Designing a minibinder for a Chloroflexota DUF4325 domain

The binder covered a surface of a DUF4325 domain-containing protein from Chloroflexota where loops and short stretches of helix bring together hydrophobic side chains and several polar or charged ones. It was an 88-residue helical minibinder that met this surface mainly through its first two helices. All structures and outcomes described here were computed, with each predicted complex judged at its interface, and none was measured.

Target sequence: MNRIQLAEQIGKYCVTVQDGQRVYAQIYPLLKAAQPVQLDFAGVQVVASPFLNVAVGRLLRDFDSETLNKLLKFENLAVGFKPILRRVIENAKRYYADPKYREAVEAVITKREEDFDAD

Starting binder sequence: SKKSDEEAAKKLIDALAEVAEELKKNPDKENDKRIAVALIQTLMEAQAEGLISPKDKKKLIQILQTAEPFLDEKGKKLARELIEKLRQ

Backbone model:
């Protein structure tokens, strides 16, 4: 059984894109091999969408919801963070299922970064 | 539930307060800057959803003002943007 203890690997804050990328890289090959994975949030005090978008949302690029529901489990996630996870999954489904929506989102992100870094 | 979501928002505020204090002590810790920015982005979402109580808005503004000097330019802009929205 592939249990990932996030507090031990990351700490009490699962909030950054960088930490999300580490988790994604760890679980993707397991899921590709059809192995069950448990993300264990015991000891995690805060969970935020930048982390979840990369660790979980990005999986919807390559895996359908039915596969992820069977193989990927979320353990000990505090009730208050479950709506954030739901929203991340819903947004990822829309993002990867709709090329026009994806292009529109990417155009907004690129413009904001150019405005931010225009020096 | 909405009450549960509001409790999560309070934990995000408390986490940002802790990270802001760590940045005051150790301003060069790049990971703490990243955590602060991620928390600010998440709190912008919580504010847009009405999850930050009026009582907590004053506290959050003070925390954002404390953290801002230690953030990169993107983080400073996000902090100022959230402060502006909280004052509306």
């Amino acid at each position: 059984m592939n249990r990932i203890q996030l507090a031990e690997q990351i700490g009490k804050y699962c909030v950054t894109v960088q930490d999300g990328q580490r988790v994604y890289a760890q679980i993707y090959p397991l899921l590709k091999a059809a192995q069950p994975v448990q993300l264990d949030f015991a000891g995690v005090q805060v969970v935020a969408s930048p982390f979840l978008n990369v660790a979980v949302g990005r999986l919807l690029r390559d895996f359908d919801s039915e596969t992820l529901n069977k193989l990927l489990k979320f353990e000990n996630l505090a009730v208050g963070f479950k709506p954030i996870l739901r929203r991340v999954i819903e947004n990822a489904k829309r993002y990867y299922a709709d090329p026009k929506y994806r292009e529109a989102v990417e155009a907004v992100i690129t413009k904001r970064e150019e405005d931010f870094d225009a020096d | 539930s909405k009450k549960s979501d509001e409790e999560a928002a309070k934990k995000l505020i408390d986490a940002l307060a802790e990270v802001a204090e760590e940045l005051k002590k150790n301003p060069d810790k790049e990971n703490d800057k990243r955590i602060a920015v991620a928390l600010i982005q998440t709190l912008m979402e919580a504010q847009a959803e009405g999850l930050i109580s009026p009582k907590d808005k004053k506290k959050l503004i003070q925390i954002l003002q404390t953290a801002e000097p230690f953030l990169d330019e993107k983080g400073k802009k996000l902090a100022r943007e959230l402060i502006e929205k909280l004052r509306q």

At the start, binder helix 1 ran from target P83, G80 and F81 past V46 to K12 and Y13. Helix 2 lay along target Y13, V15, Q18, A48, S49 and R87, while helix 4 reached target F116. Every substitution was made in the binder, and each variant was compared with the template, meaning the best design up to that point.

1. With R34Y in place, predicted binding was weaker than for the template. The arginine, on helix 2, had rested against target Q18. The tyrosine variant could not be placed on the target with confidence, so its contacts are unknown, though a large, rigid ring may fit this polar spot poorly. The template was kept.

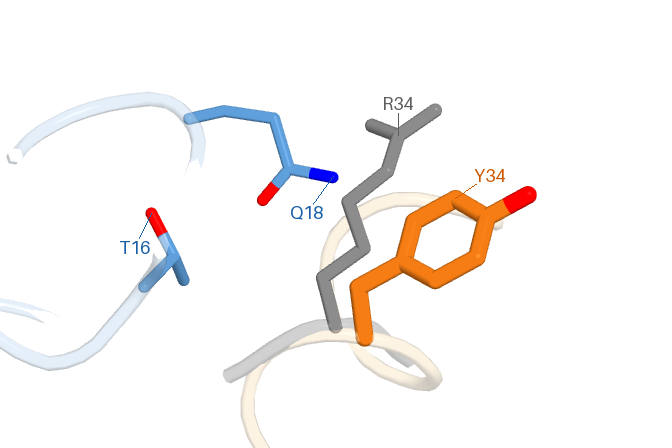
R34Y is shown near target T16 and Q18, with the old side chain in gray, the new one in orange and target residues in blue. Throughout, dashed lines are the polar contacts of just the one model drawn; the description keeps to bonds found in a majority of the models.

2. For the R34H variant, predicted affinity stayed about level. Histidine only grazed target T16 and Q18, and binder K74 lost contact with target F116. Arginine's hold on Q18 therefore seemed dispensable, suggesting that tyrosine's difficulty lay in what it added. The template retained R34.

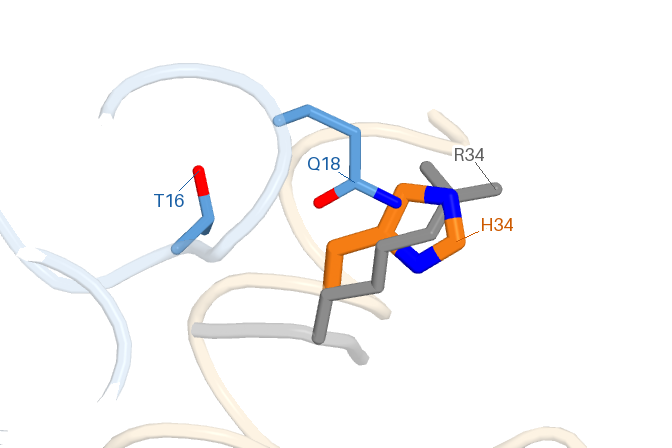
R34H is shown with target T16 and Q18.

3. Predicted affinity after K11Y was reduced. The lysine, on helix 1, had only brushed target Q45 and V46, and the variant gave no reliable binding arrangement. Such faint contacts do not explain the loss, although a flexible side chain may be easier to accommodate here than a ring. K11 stayed.

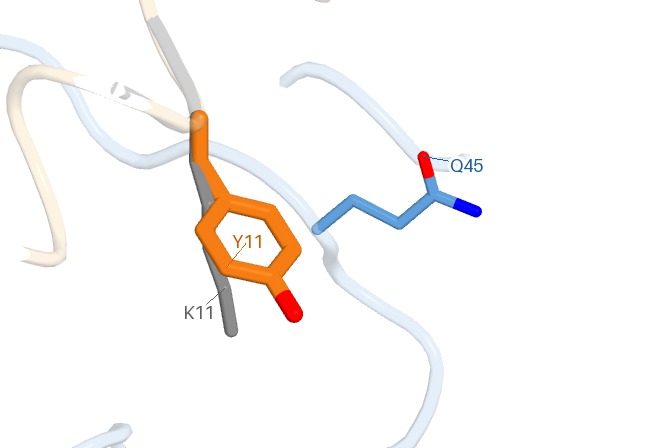
K11Y, laid onto the earlier design's pose, is shown with target Q45.

4. A38G greatly strengthened predicted binding. The alanine, on helix 2, had pressed against target V15, whereas glycine made only light contact with V15, A48 and P50. Binder D5 left target P83, but binder L12, I35 and L39 gained contacts with target F81, T16 and V15, respectively. Glycine usually costs a helix some stability, yet removing the methyl group probably let this one settle closer to the target. This variant became the template.

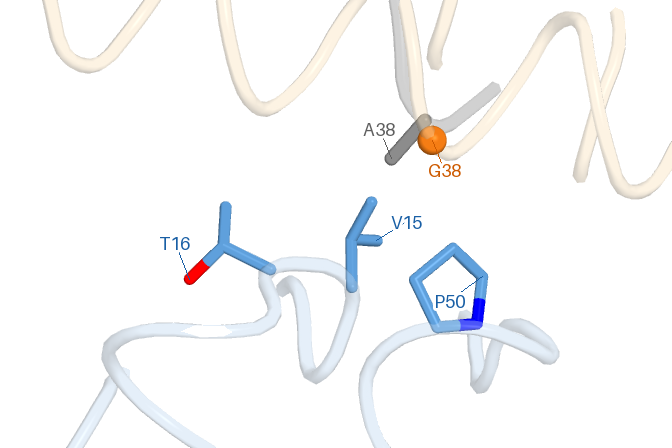
A38G is shown with target V15, T16 and P50.

5. Versus the template, N31R was predicted to bind better. The asparagine, on helix 2, had scarcely reached target T16. The longer arginine formed a hydrogen bond to the backbone of target I10 and a salt bridge with target D19, which apparently outweighed the nearby positive charge of target R22. N31R was carried forward.

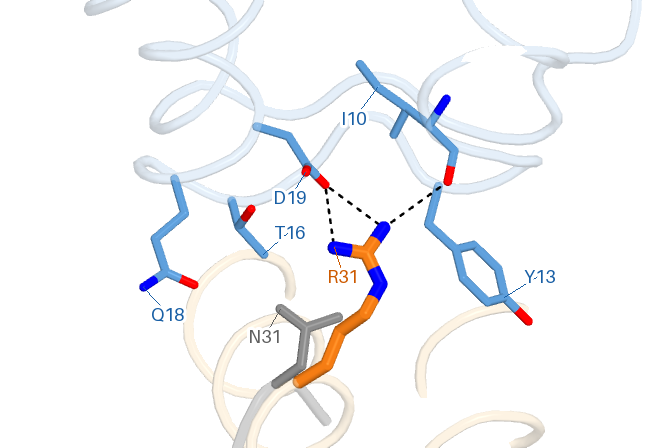
N31R is shown with target I10, Y13, T16, Q18 and D19.

6. With A8I in place, modelled binding was much weaker. The alanine, on helix 1, had sat against target G80 and F81. Isoleucine kept both and added target I84, but binder L12 lost target V46 and F81. The branched side chain probably propped the helix away from the surface, at the expense of its neighbour. A8 was retained.

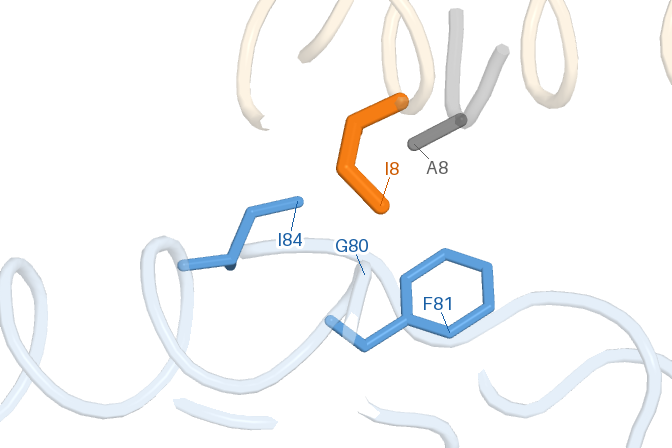
A8I is shown with target G80, F81 and I84.

7. For the variant combining V19I, R31I and E45L, predicted affinity fell sharply. Binder position 19 lost target Y13, and position 31 gave up target I10 and D19 for a glancing touch on T16. On helix 2, E45 had hydrogen-bonded to target S49 and formed a salt bridge with R87, whereas leucine merely leaned on R87. Binder T42 gained contacts with target S49 and I84, but binder A15, R34 and L39 each lost a partner. Stripping away polar interactions plausibly hurt, though no one substitution could be blamed. All were discarded.

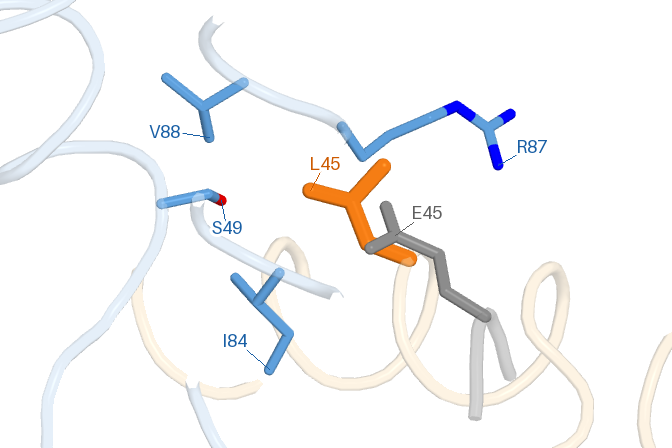
E45L is shown with target S49, I84, R87 and V88.

8. Computed affinity after L12F was essentially unchanged. The leucine, on helix 1, had nestled against target V46 and F81, and phenylalanine extended this to V47, A48 and I84. Binder D5 gained a salt bridge with target R87, but binder A8 lost target G80, and binder T42 lost its hydrogen bond to the backbone of target S49. The hydrophobic patch seemed to accept a ring, with gains and losses cancelling. The template kept leucine.

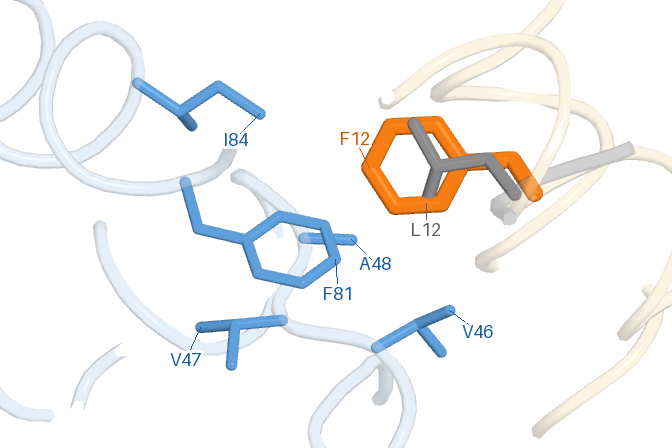
L12F is shown with target V46, V47, A48, F81 and I84.

9. E81R left predicted binding about where it was. Neither side chain at this helix 4 position engaged the target consistently, which probably explains why reversing the charge mattered so little. Binder D5 regained target P83 without evident benefit, and the substitution was not kept.

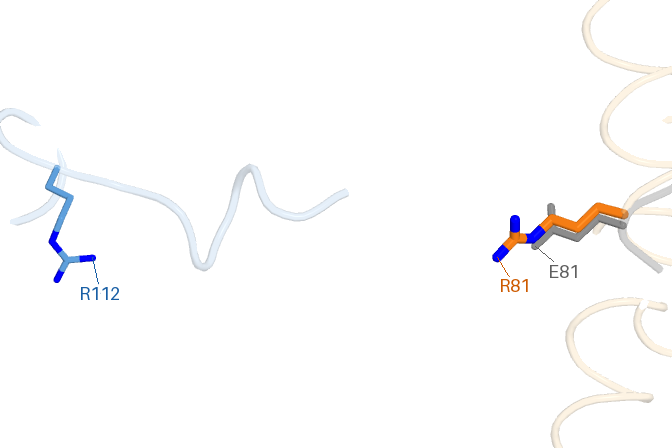
E81R is shown with target R112.

10. Versus the template, I35T was predicted to bind about equally well. The isoleucine, on helix 2, had covered target Y13, V15 and T16, while the smaller, more polar threonine touched only V15. The contacts do not explain why this cost so little, unless V15 was the partner that counted. I35 remained.

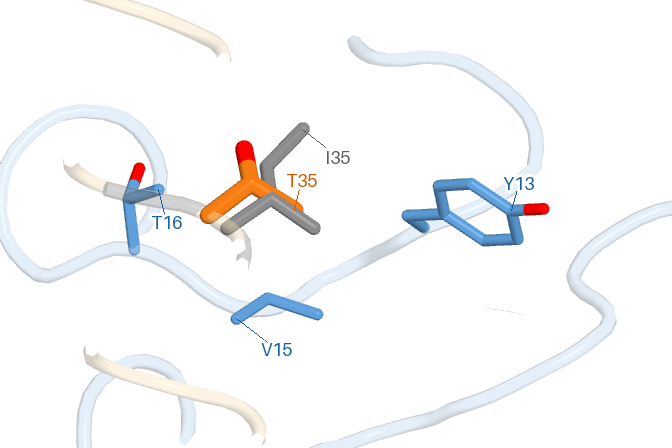
I35T is shown with target Y13, V15 and T16.

11. With K2R in place, predicted binding was about the same as for the template. This exchange near the start of helix 1 preserved the positive charge, and neither residue had a lasting contact with the target. The template was unchanged.

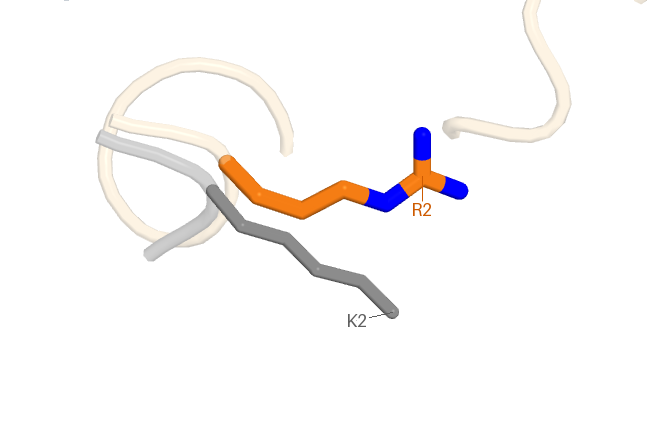
K2R is shown with no target residue close enough to be drawn.

12. For the variant combining A46F, E49K and S53T, predicted affinity rose. On helix 2, phenylalanine reached target I84, where alanine had had no regular partner. Binder E49 had formed a salt bridge with target R87, and lysine lay against that arginine despite their like charges. Binder D5 now paired with R87 and touched target P83, while loop position 53 stayed clear of the target. New hydrophobic contact and a change of partner for R87 may both have helped, but their shares could not be separated. All three substitutions entered the template.

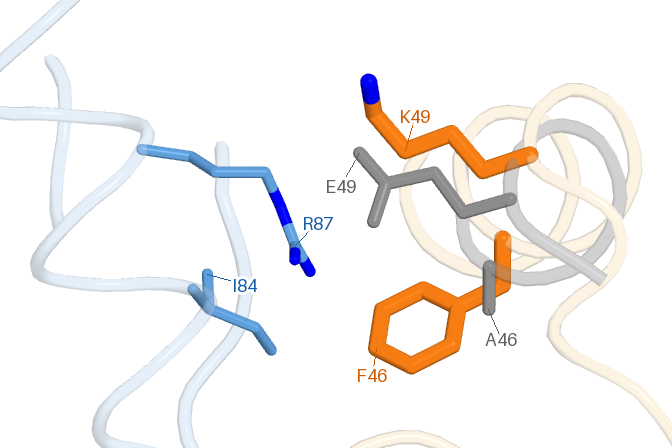
E49K and A46F are shown with target I84 and R87.

13. Predicted affinity after D5F was greatly reduced. Phenylalanine at this helix 1 position preserved the contact with target P83 but could not reproduce aspartate's salt bridge with R87. With binder K49 also beside that arginine, the negative charge may have become especially valuable. D5 was kept.

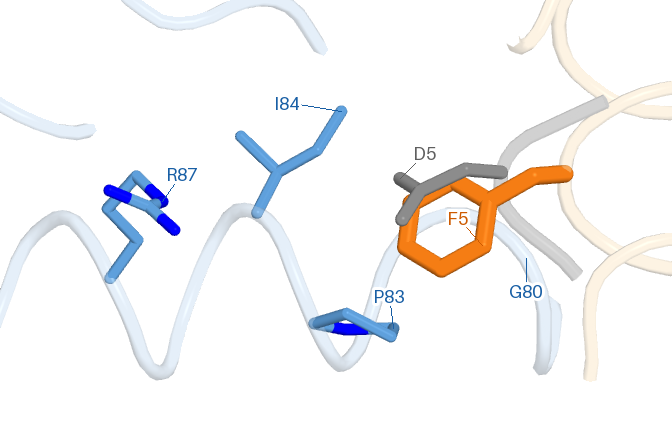
D5F is shown with target G80, P83, I84 and R87.

14. Together, A8W, L12A and I35L greatly weakened predicted binding. In the template, these positions met target G80 and F81, V46 and F81, and Y13 and V15, respectively. The variant had no dependable modelled placement. Tryptophan may have crowded the spot where isoleucine had already fared poorly, and alanine offered little to cover the hydrophobic patch, but the individual effects are unknown. None was adopted.

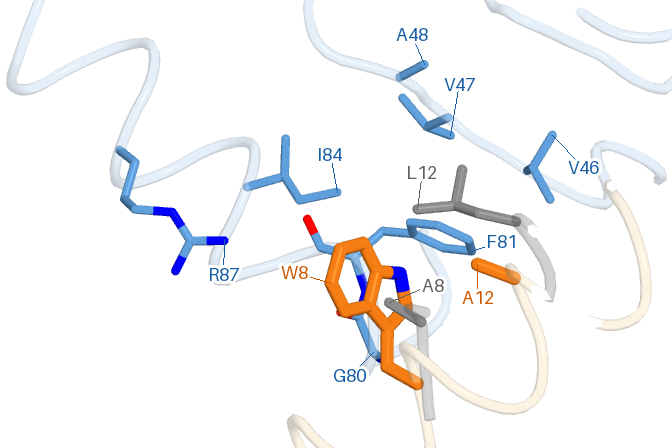
A8W and L12A, laid onto the earlier design's pose, are shown with target V46, V47, A48, G80, F81, I84 and R87.

15. Versus the template, the combination of S1Y, L12I and E45D was predicted to bind far worse. Position 1 lost a faint contact with target P83, and I12 kept target F81 but lost V46, as did binder A15. The shorter D45 no longer hydrogen-bonded to target S49 and only skimmed R87. Binder I35 gained target T16, and binder T42 traded its backbone hydrogen bond for another with target S49. Shape and reach may matter at 12 and 45 even when the chemistry is conserved, though neither change was tested alone. The template stood.

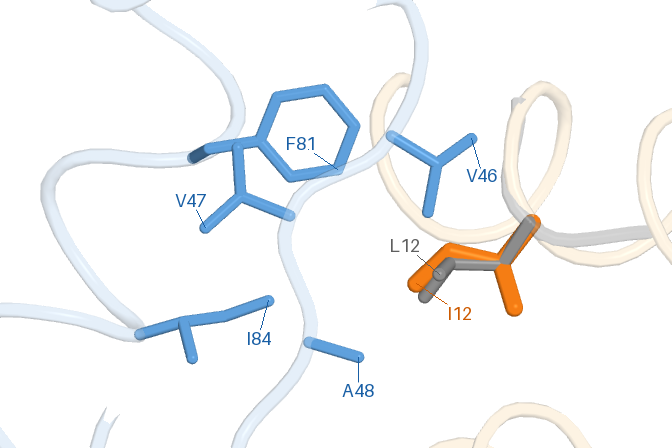
L12I is shown with target V46, V47, A48, F81 and I84.

16. With I35V, G38L and E45S in place, modelled binding was far weaker. V35 kept target V15 but lost Y13, L38 pushed against target V15, T16 and P50, and S45 lost the hydrogen bond to target S49. Binder S4 gained target V79, but binder D5 lost target P83 and R87, and binder R31 lost the backbone of target I10. Since trimming position 35 had been tolerated, bulk at 38 and lost reach at 45 were the likelier causes. The variant was set aside.

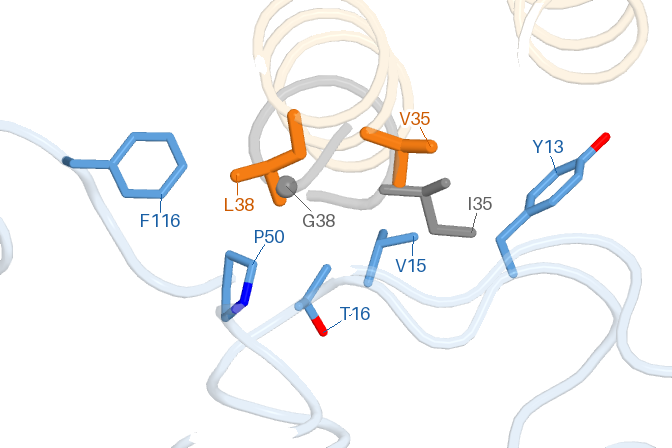
I35V and G38L are shown with target Y13, V15, T16, P50 and F116.

17. For the T42S variant, predicted affinity fell. The threonine, on helix 2, had lain against target A48 and hydrogen-bonded to the backbone of S49. Serine still made a hydrogen bond with S49 but lost A48, while binder D5, A8 and L12 lost target P83, G80 and F81, respectively. Threonine's methyl group probably helped seat both helices. T42 stayed.

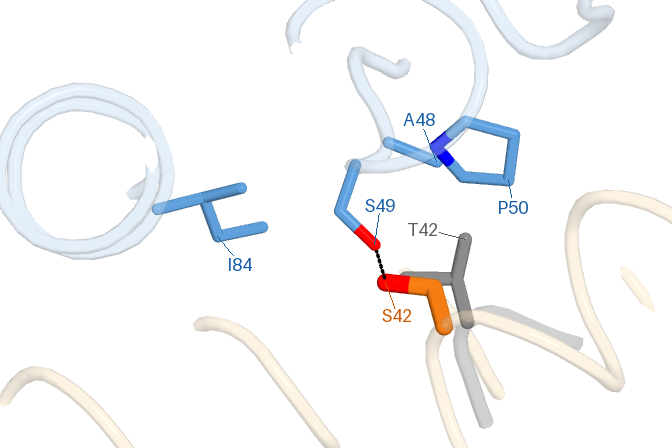
T42S is shown with target A48, S49, P50 and I84.

18. Predicted affinity after L39N was much reduced. The leucine, on helix 2, had rested on target V15, which asparagine hardly touched. Binder A8, L12 and K49 also lost their packing with target G80, F81 and R87, respectively. A polar amide likely suited this hydrophobic spot poorly and unsettled the wider interface. L39 was retained.

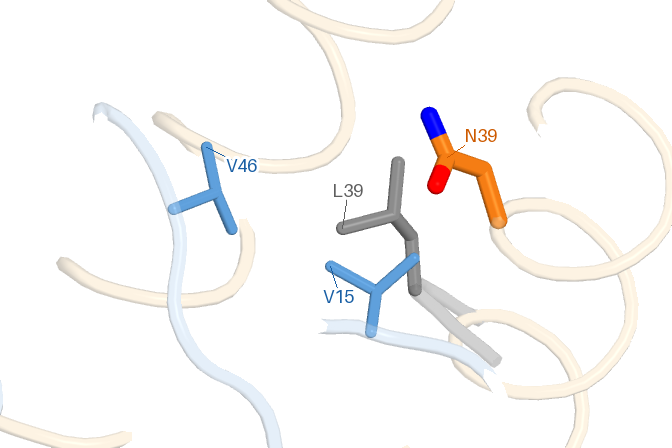
L39N is shown with target V15 and V46.

The best design overall was variant 12, carrying N31R, A38G, A46F, E49K and S53T. Its interface was modelled with confidence, and it was predicted to bind far better than the starting design.

Final binder sequence: SKKSDEEAAKKLIDALAEVAEELKKNPDKERDKRIAVGLIQTLMEFQAKGLITPKDKKKLIQILQTAEPFLDEKGKKLARELIEKLRQ

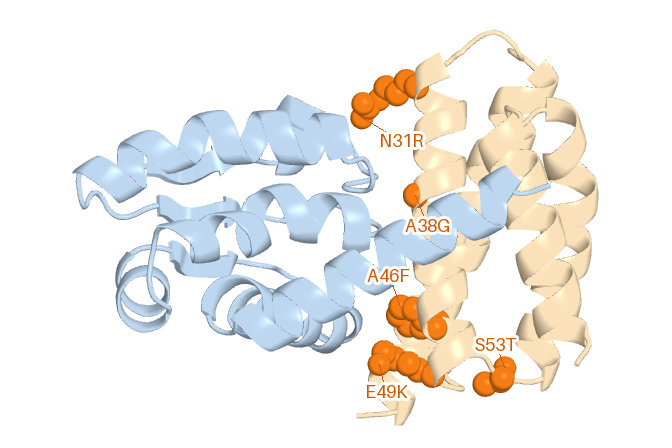
The whole final complex is shown with the target in pale blue, the binder in pale orange and the side chains that differ from the start as orange spheres.

For this target, the predictions favored a close fit of two helices against a hydrophobic patch. That meant small residues at the tight spots, with glycine at binder position 38 facing target V15 and alanine at 8 facing G80 and F81. It also meant leucine at 39 against target V15, leucine or phenylalanine at 12 against V46 and F81, and threonine at 42 against A48 and S49.

Around that core, the predictions favored arginine at binder position 31 for target I10 and D19, and aspartate at 5 for target R87. Glutamate at 45, reaching target S49, and F46, covering target I84, also belonged to the best design, although both positions were only changed in combinations. Positions 2 and 81 tolerated the changes tried, as did 35 with threonine and 34 with histidine. The predictions argued against added bulk at 8 or 38, tyrosine at 11 or 34, asparagine at 39, serine at 42, and giving up the charge at 5.